The target was a DUF6275 family protein from Micrococcaceae, or possibly one domain of it.

Target sequence: MSEQDADQFLRKAKDAVITVEYPHHQFIPNELYVVWFCKALGNWKALVSTDVWDGAYWEVTYNGAKQEAYVDTYKKLSNVCIPDRT

Starting antibody Fv, numbered sequentially along each chain: VH: QVQLVQSGAEVRKPGASVTVSCKTSGYTFTDYFMVWVRQAPGQGLEWMGVISALYGYAYFAQKFKGRVTLTRDTSTSTVFMELSSLRSDDTAIYYCARGYYDDSTNQYSYALAFWGQGTLVTVSS VL: DIVMTQSPLSLPVTPGEAASISCRSSQSLPDYNGRYKLDWYLQKPGQSPQLLIYLASNRFTGVPHRFSGSGSGTEFTLKISRVEAEDVGVYYCMQHDQIPTFGQGTKVEIK

Predicted structure:
């Protein structure tokens, strides 16, 4: 994987989130960050999140041959503090 | 250099449709959204809609929903705006415009940094 | 939709004077780490619009330093510290926090 190929995919992953979220919030790329990414079976995948609000993730699968993306939207359901014992 | 070159002036009758093209050069076409803005004679600017060049998905101002279609052809780096059911108050200059990406700050914005030359569409009976 | 209201609508100025144009939004624009999704444009007579200020306060490349933008929430201002003859035209604000909308424009002319 070349650095250029990864950078192109990360841009495309953020663009997919921007595209699907446009009616709710018009993100700019600097408001999004990639948690992880990989290439699997000819498709690129990434988990994208944002600093704009808490508990949102998007899993993007990008098919370069068709120039299309599949975007799964995830939202946090709960947040519980469990202290570590000393 | 970034260039946005639009198709020539059009004259139509009420009820017809018109398509304006915006051919791009000097940048990677699929990296940016394309916006359409119009300006009736002697009036202000009016935002119409936006299309993702990469994904072809579009959003429109409420006023234009159902009458405007945005498409693109990635092989020719061209965006198309079709306005249907034309009325006389659709007479305007129509612009394509591209957003901005600042490499030095890694900022991307819907700020319209590059504009086409405009296309006059005249709707008259 | 967010309505953008500009004032004044007409602004005659003497060359060398300062000018100030305001833009008020019908809803508060959110603060995203010092970024407000509001831009300023100039349309000179017979030309396409050109970007002056993006994200409320950032000058676009090649824009003279006499242009500055500021504001937050519902109130945004474009200032020209020393108006020059080439600055005549119609100035527009545009928000893009939601579906974008332009203000109605402010015509600046030399008196």
């Amino acid at each position: 994987m070349s650095e250029q190929d990864a950078d192109q995919f990360l841009r495309k992953a953020k663009d997919a989130v921007i595209t699907v979220e446009y009616p709710h919030h018009q993100f700019i790329p600097n408001e999004l960050y990639v948690v992880w990414f990989c290439k699997a079976l000819g498709n690129w995948k990434a988990l994208v999140s944002t600093d704009v609000w808490d508990g949102a993730y998007w899993e993007v699968t990008y098919n370069g041959a068709k120039q299309e993306a599949y975007v799964d939207t995830y939202k946090k359901l709960s947040n519980v503090c469990i202290p570590d014992r000393t | 250099q970034v260039q946005l070159v639009q198709s020539g002036a059009e004259v139509r009758k009420p009820g017809a449709s018109v398509t304006v093209s915006c051919k791009t050069s000097g940048y990677t076409f699929t990296d940016y959204f394309m916006v359409w803005v119009r300006q009736a004679p002697g009036q202000g600017l009016e935002w119409m809609g936006v299309i993702s060049a990469l994904y072809g998905y579009a959003y429109f101002a409420q006023k234009f929903k159902g009458r405007v279609t945005l498409t693109r052809d990635t092989s020719t780096s061209t965006v198309f705006m079709e306005l249907s059911s034309l009325r006389s108050d659709d007479t305007a200059i129509y612009y394509c415009a591209r957003g901005y990406y600042d490499d030095s700050t890694n900022q991307y914005s819907y700020a319209l940094a590059f504009w086409g030359q405009g296309t006059l569409v005249t709707v008259s009976s | 939709d967010i309505v953008m209201t500009q004032s004044p609508l007409s602004l005659p100025v003497t060359p060398g004077e300062a000018a100030s144009i305001s833009c008020r939004s019908s809803q508060s624009l959110p603060d995203y780490n010092g970024r407000y999704k509001l831009d300023w444009y100039l349309q000179k007579p017979g030309q396409s619009p050109q970007l002056l200020i993006y994200l409320a306060s950032n000058r676009f490349t090649g824009v003279p330093h006499r242009f500055s933008g500021s504001g937050s929430g519902t109130e945004f201002t474009l200032k020209i510290s020393r108006v020059e003859a080439e600055d005549v035209g119609v100035y527009y604000c545009m928000q893009h926090d939601q579906i974008p909308t332009f203000g109605q424009g402010t015509k600046v002319e030399i008196k």

All structures and binding outcomes here were predicted by computation, and none was measured.

The predicted verdict on heavy Y55D with light I99D was greatly reduced binding, so the starting design remained the template. Heavy Tyr55, in CDR-H2, had hydrogen-bonded to the backbone of target Lys12 and lain against Asp15, Ala16, Tyr62 and Ala69. Light Ile99, in CDR-L3, had touched target Tyr22. The variant could not be placed reliably, but aspartate plausibly offered too little nonpolar surface and, at heavy 55, brought a like charge near target Asp15.

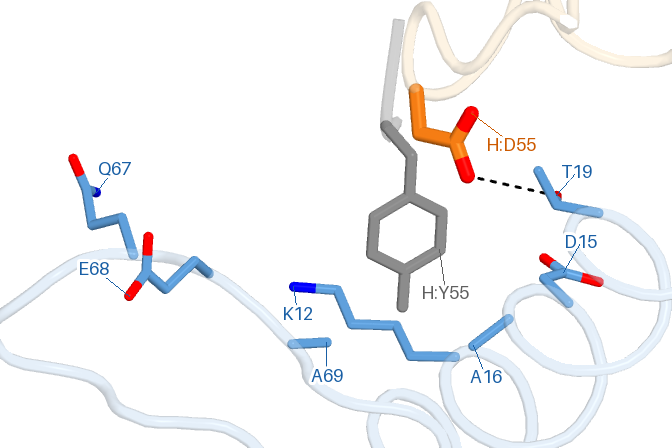
Heavy Y55D is shown near target Lys12, Asp15 and Ala16, with the old side chain gray, the new one orange and the target's residues blue. Here and below, any dashes link polar atoms that lie close in one sampled model; the text counts only contacts that most of the models share.

In simulations of the complex, the variant with heavy Y57W, Y59A, S109A and Y110M was predicted to bind far less favorably than the template. Heavy Tyr57 had rested on target Thr19, and heavy Ser109 had only grazed Ile28. Heavy Tyr59 had hydrogen-bonded to the target's Thr19 backbone and covered Tyr22 and Pro23, while heavy Tyr110, in CDR-H3, had met Tyr22 and Gln26. No dependable binding geometry emerged, and losing the rings at 59 and 110 was a likely cause.

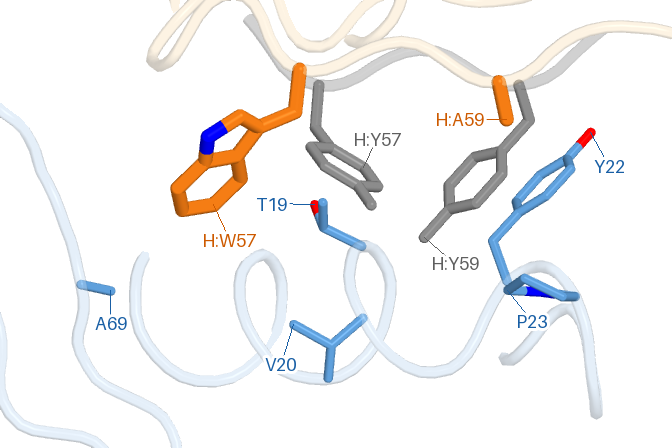
Heavy Y57W and Y59A are overlaid on the template's pose near target Thr19, Tyr22 and Pro23.

Against the target, the heavy V50A and Y59T variant was predicted to perform worse than the template. Both original side chains had touched target Tyr22, and both replacements were smaller. The new contacts were uncertain, but threonine, despite its hydroxyl, was probably too short to reproduce tyrosine's hydrogen bond to the target backbone.

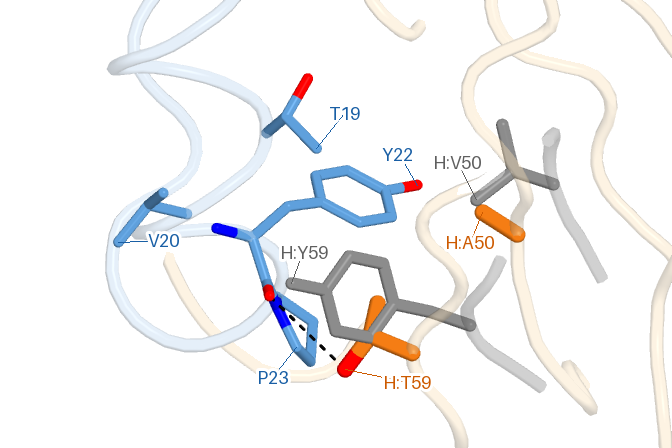
Heavy Y59T and V50A are shown with target Thr19, Tyr22 and Pro23.

For light R35Y with K37S, the computed verdict was reduced binding. In CDR-L1, Arg35 and Lys37 had each formed a salt bridge with target Glu31, and Lys37 had also hydrogen-bonded to target His25 and the Gln26 backbone. The variant's position on the target was unresolved. Removing both positive charges presumably weakened the hold on this loop and the acidic residue beyond it.

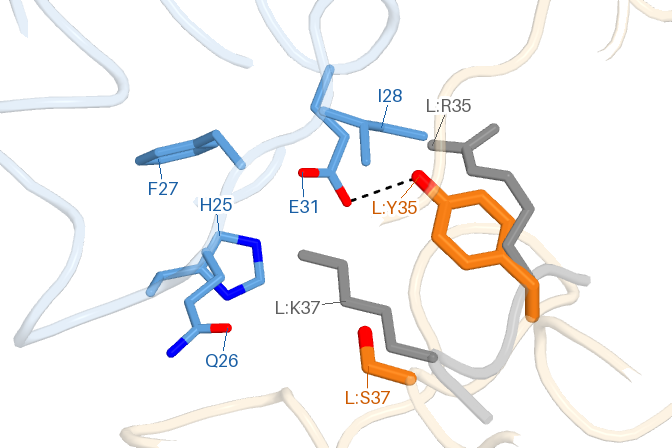
Light K37S and R35Y are shown with target His25, Gln26 and Glu31.

When modelled with the target, the heavy L54P and Y110E variant was expected to bind much less favorably than the template. Heavy Leu54 had leaned on target Lys12, and heavy Tyr110 on Tyr22 and Gln26. With no trustworthy pose, the cause could only be inferred: proline may have distorted CDR-H2, and glutamate put a charge where an aromatic ring had fitted.

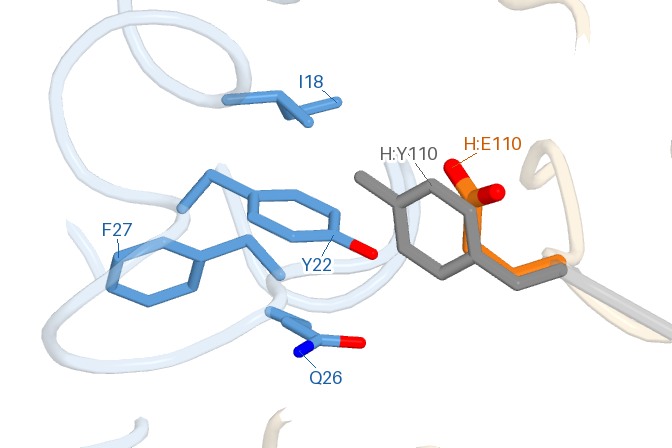
Heavy Y110E is overlaid on the template's pose among target Ile18, Tyr22, Gln26 and Phe27.

The variant carrying heavy Q107N and light K37R was predicted to perform better than the template, and took its place. Light Arg37 kept lysine's bonds to target His25, the Gln26 backbone and Glu31. Heavy Gln107 had brushed target Asn30, whereas asparagine made no lasting contact. Elsewhere, heavy Tyr59 reached target Val20, and heavy Tyr110 exchanged its Tyr22 contact for a hydrogen bond to the Phe27 backbone. Arginine's broad array of donors may have suited the loop, though neither replacement was tested alone.

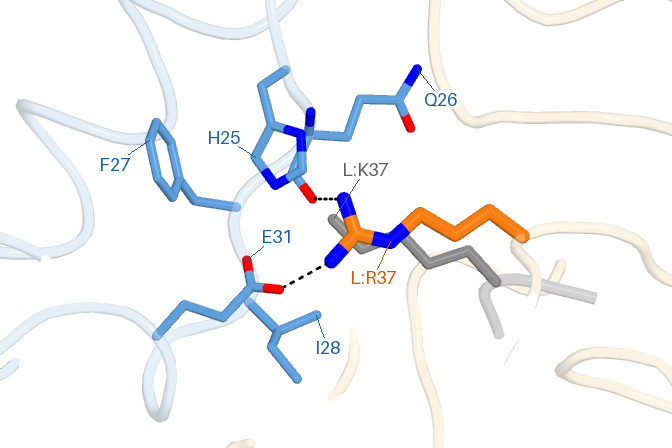
Light K37R is shown with target His25, Gln26 and Glu31.

The predicted verdict on heavy Y57F and N107S with light D97H and Q98K was sharply reduced binding. Heavy Tyr57 had contacted target Thr19, and heavy Asn107 had no stable partner. Light Asp97 had skimmed target His24, His25 and Gln26, while light Gln98 had made a backbone hydrogen bond to Gln26. The variant gave no reliable complex, and these modest contacts did not explain so large a loss.

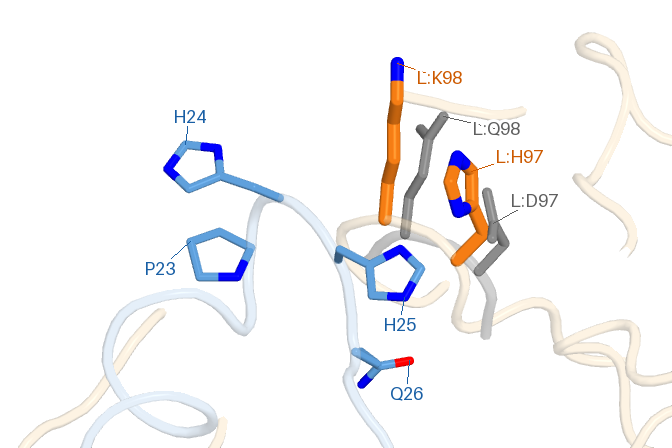
Light Q98K and D97H are shown beside target His24, His25 and Gln26.

In simulations, the variant with heavy V50M, Y59I and D103N plus light I99K was predicted to bind less favorably than the template. Heavy Met50 still touched target Tyr22, light Lys99 still touched Pro23, and heavy 103 stayed out of steady contact. Heavy Ile59 retained target Tyr22 and Pro23 but lost the Val20 contact and tyrosine's hydrogen bonds to the Thr19 and Val20 backbone. Despite small gains elsewhere, this suggested that nonpolar bulk alone was insufficient at heavy 59.

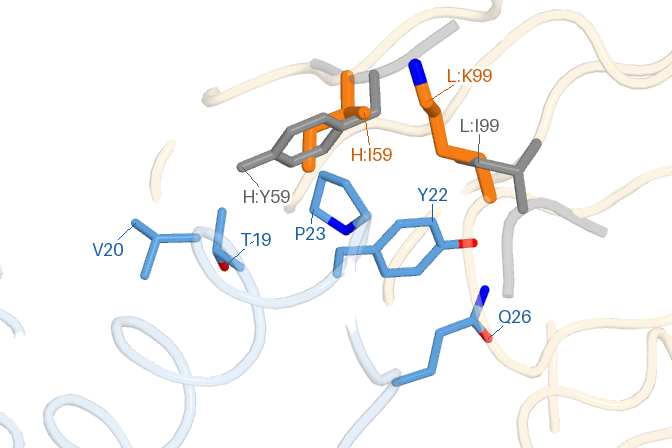
Heavy Y59I and light I99K are shown with target Thr19, Val20, Tyr22 and Pro23.

Against the target, the heavy D31Y, L54R, Y100V and Y110I variant was expected to perform far worse than the template. Heavy Asp31 had engaged target Arg11, heavy Leu54 had touched Lys12 and Asp15, and heavy Tyr100 had covered Pro29. Heavy Tyr110 had lain along target Gln26 and Phe27, bonding to the latter's backbone. No pose was convincing. Possible costs were the shorter, branched side chains at 100 and 110 and an arginine placed near target Lys12.

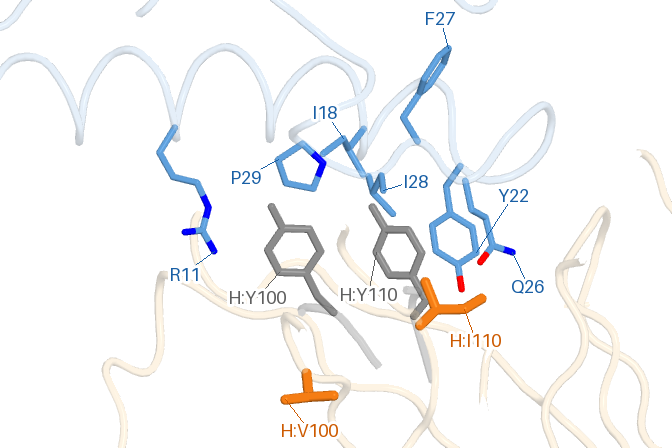
Heavy Y110I and Y100V are overlaid on the template's pose near target Gln26, Phe27 and Pro29.

For heavy F33K with light R37Q, the computed verdict was greatly reduced binding. Heavy Phe33, in CDR-H1, had sat against target Ile18, Thr19 and Tyr22, and light Arg37 had bonded to His25, Gln26 and Glu31. The new arrangement was uncertain, but the pair probably put a charge on a largely nonpolar patch while removing one that had complemented the target.

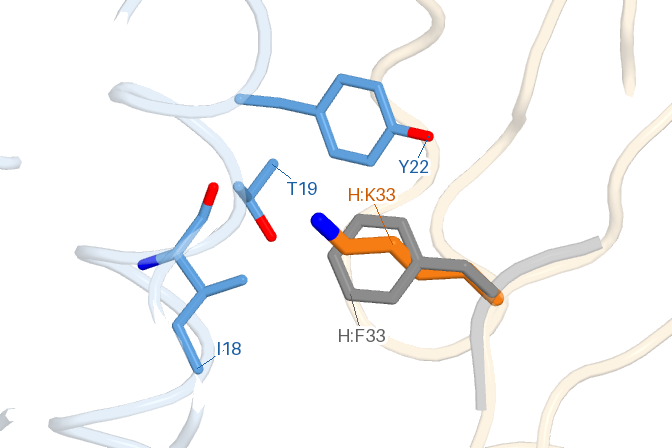
Heavy F33K is overlaid on the template's pose beside target Ile18, Thr19 and Tyr22.

In the modelled complex, the variant with heavy F33W, Y101F and N106T plus light H96Q was predicted to bind far less favorably than the template. Besides the Phe33 patch, the replacements affected heavy Asn106, which had hydrogen-bonded to target Asn30, and light His96, which had made a backbone hydrogen bond to Gln26. Heavy Tyr101 had no steady contact. The variant found no clear placement, and the loss could not be assigned to any one replacement.

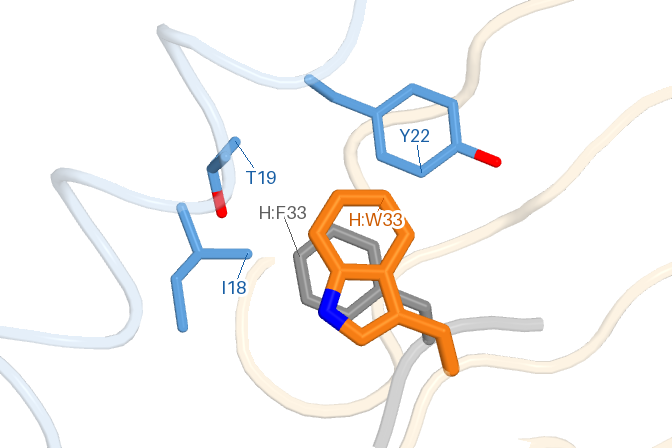
Heavy F33W is shown with target Ile18, Thr19 and Tyr22.

The heavy F33S and Y57Q variant was predicted to perform worse than the template. Heavy Gln57 maintained the contact with target Thr19, but heavy Ser33 no longer held Ile18, Thr19 or Tyr22. Heavy Tyr55 gained target Tyr62, while heavy Tyr59 lost its Val20 contact and light His96 its backbone bond to Gln26. The gap left by the phenyl ring was the likeliest explanation.

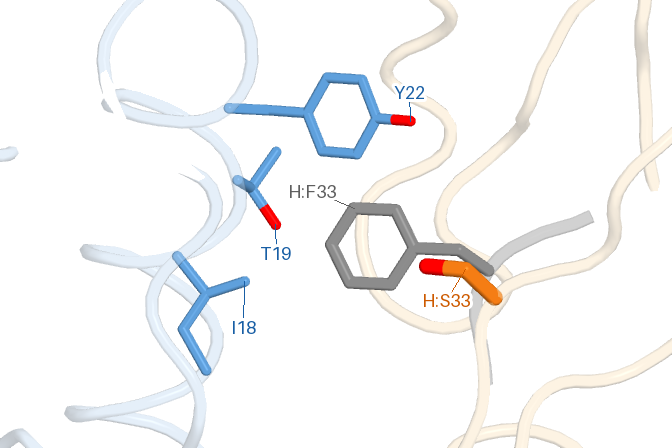
Heavy F33S is shown facing target Ile18, Thr19 and Tyr22.

The predicted verdict on heavy F33W with light R37Y was reduced binding. Heavy Trp33 touched the same target residues as phenylalanine. Light Tyr37 lay against target His25 and Ile28 and hydrogen-bonded to Glu31, but gave up the salt bridge and the bonds to His25 and the Gln26 backbone. Nearby contacts also shifted, with heavy Asn106 losing its bond to target Asn30. Added ring surface apparently did not compensate for arginine's polar interactions.

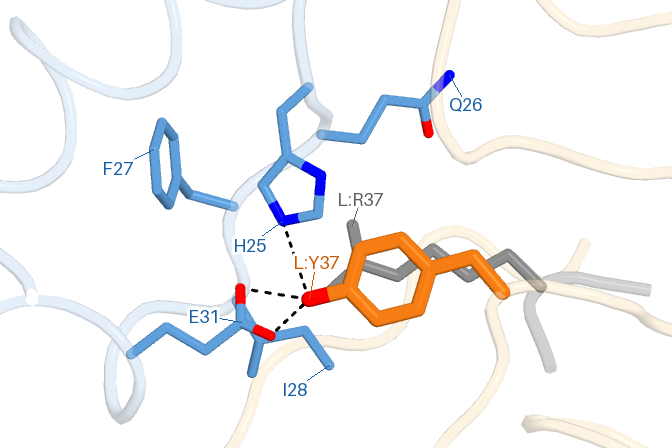
Light R37Y is shown with target His25, Gln26, Ile28 and Glu31.

In simulations, the variant with heavy D31Y, L54S and Y57K plus light Q98K was predicted to bind more favorably than the template and became the new one. Heavy Tyr31 preserved the backbone hydrogen bond and contact with target Arg11, whose flat guanidinium group can pair well with a ring. Heavy Ser54 kept target Asp15 but released Lys12, heavy Lys57 still touched Thr19, and light Lys98 lost its backbone bond to Gln26. Heavy Tyr55 gained target Thr19 and heavy Tyr110 regained Tyr22, although contacts with Val20 and Pro23 were lost elsewhere. No single source of the improvement stood out. D31Y and Q98K had both appeared in much poorer variants, showing why a group's outcome could not be assigned to each member.

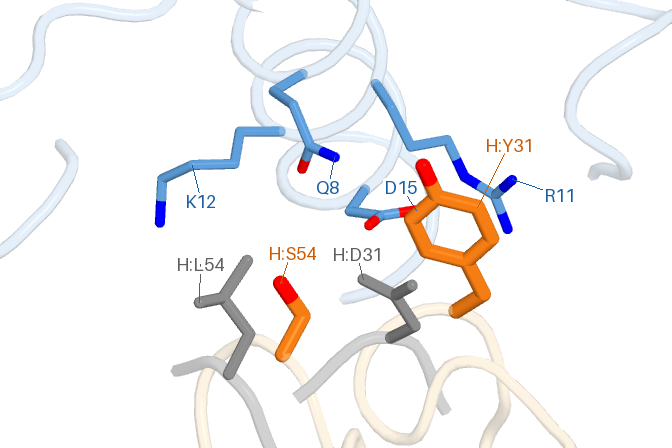
Heavy D31Y and L54S are shown with target Arg11, Lys12 and Asp15.

Against the target, the heavy S52A, S54R, Y55A and Y108R variant was predicted to perform far worse than the template. Heavy Ser52 had hydrogen-bonded to target Thr19, Ser54 had touched Asp15, and Tyr55 had spanned the same helix. Heavy Tyr108 had covered target Ile28 and Pro29. No reliable pose was obtained. The alanines removed hydrogen-bonding groups and a large ring, which probably undermined CDR-H2's grip, and the arginines may have added to the cost.

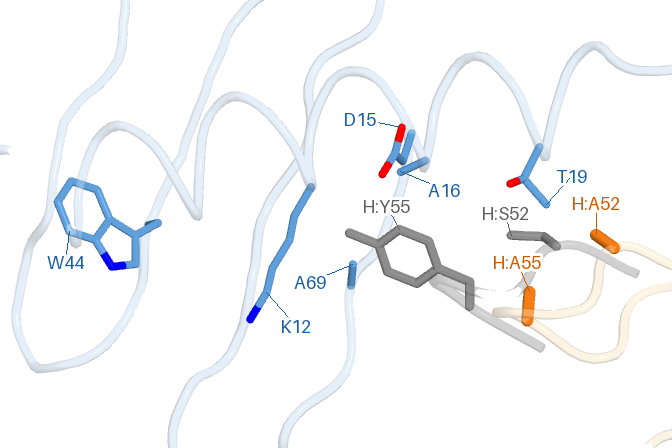
Heavy Y55A and S52A are shown with target Lys12, Asp15, Ala16 and Thr19.

For heavy S54L and Y110F with light Y32Q and H96Q, the computed verdict was reduced binding. Heavy Leu54 recovered target Lys12, and light Gln32 hydrogen-bonded to His25 where tyrosine had rested against it. Heavy Phe110 kept target Tyr22 and Gln26 and reached Ile18, but lost Phe27 and the bond to its backbone. Light Gln96 retained only the backbone bond to target Gln26. The missing hydroxyl at heavy 110 and the weaker polar hold on Gln26 may have outweighed the gains.

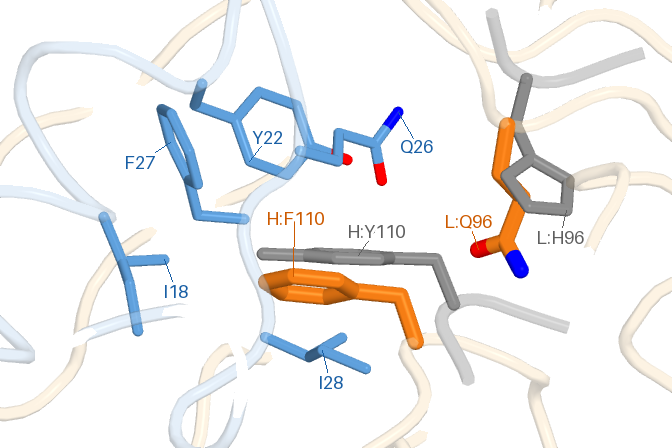
Heavy Y110F and light H96Q are shown with target Ile18, Tyr22, Gln26 and Phe27.

When modelled with the target, the heavy Y101G and D103E variant was expected to bind more favorably than the template, and both replacements were kept. Heavy Tyr101 had only grazed target Asn30, and neither new residue made steady contact. Heavy Tyr108, however, gained a hydrogen bond to target Arg11. The benefit was therefore probably indirect, perhaps because glycine let CDR-H3 settle differently.

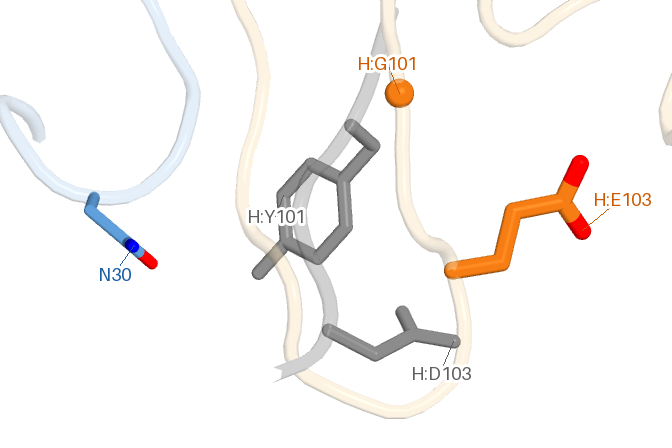
Heavy Y101G and D103E are shown near target Asn30.

This variant was the best overall, with a confidently modelled interface and far better predicted binding than the start. It carried heavy D31Y, L54S, Y57K, Y101G, D103E and Q107N, with light K37R and Q98K.

Final sequences: VH: QVQLVQSGAEVRKPGASVTVSCKTSGYTFTYYFMVWVRQAPGQGLEWMGVISASYGKAYFAQKFKGRVTLTRDTSTSTVFMELSSLRSDDTAIYYCARGYGDESTNNYSYALAFWGQGTLVTVSS VL: DIVMTQSPLSLPVTPGEAASISCRSSQSLPDYNGRYRLDWYLQKPGQSPQLLIYLASNRFTGVPHRFSGSGSGTEFTLKISRVEAEDVGVYYCMQHDKIPTFGQGTKVEIK

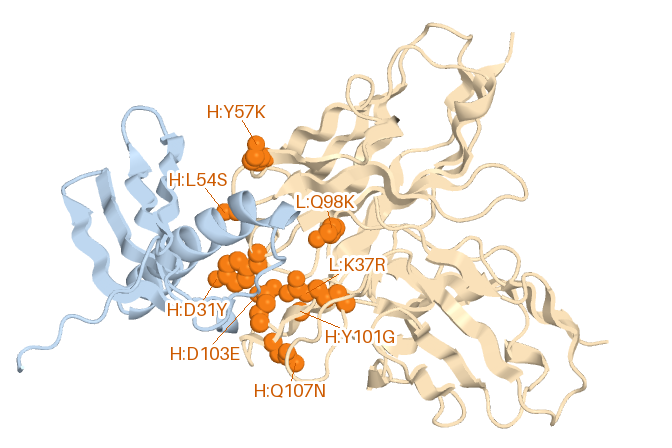
The final complex is shown with the target pale blue, the binder pale orange and the side chains that differ from the start as orange spheres.

Along the target's helical stretch from Arg11 to Pro23, the predictions favored aromatic side chains: heavy Phe33 against Ile18 and Tyr22, and heavy Tyr55 and Tyr59, which combined broad contact with hydrogen bonds to the target backbone. Heavy Val50 and Ser52 supported them at target Tyr22 and Thr19. Heavy 31, 54 and 57 were more permissive, accepting tyrosine, serine and lysine together.

At the target's His25 to Ile28 loop and just beyond, the predictions favored hydrogen-bonding partners: heavy Tyr110 for the Phe27 backbone, light His96 for Gln26, and heavy Asn106 for Asn30, with heavy Tyr108 covering Ile28 and Pro29. Light 37 did best as a long, positive donor to target His25 and Gln26, although its salt bridge to Glu31 was absent from the final model.

The predictions argued against replacing heavy Phe33, Tyr55, Tyr59 or Tyr110, against neutral residues at light 37, and against proline or arginine at heavy 54, though each was seen only alongside other replacements. They favored preserving the central rings and their hydrogen bonds while varying the surrounding positions, including CDR-H3 residues with little target contact.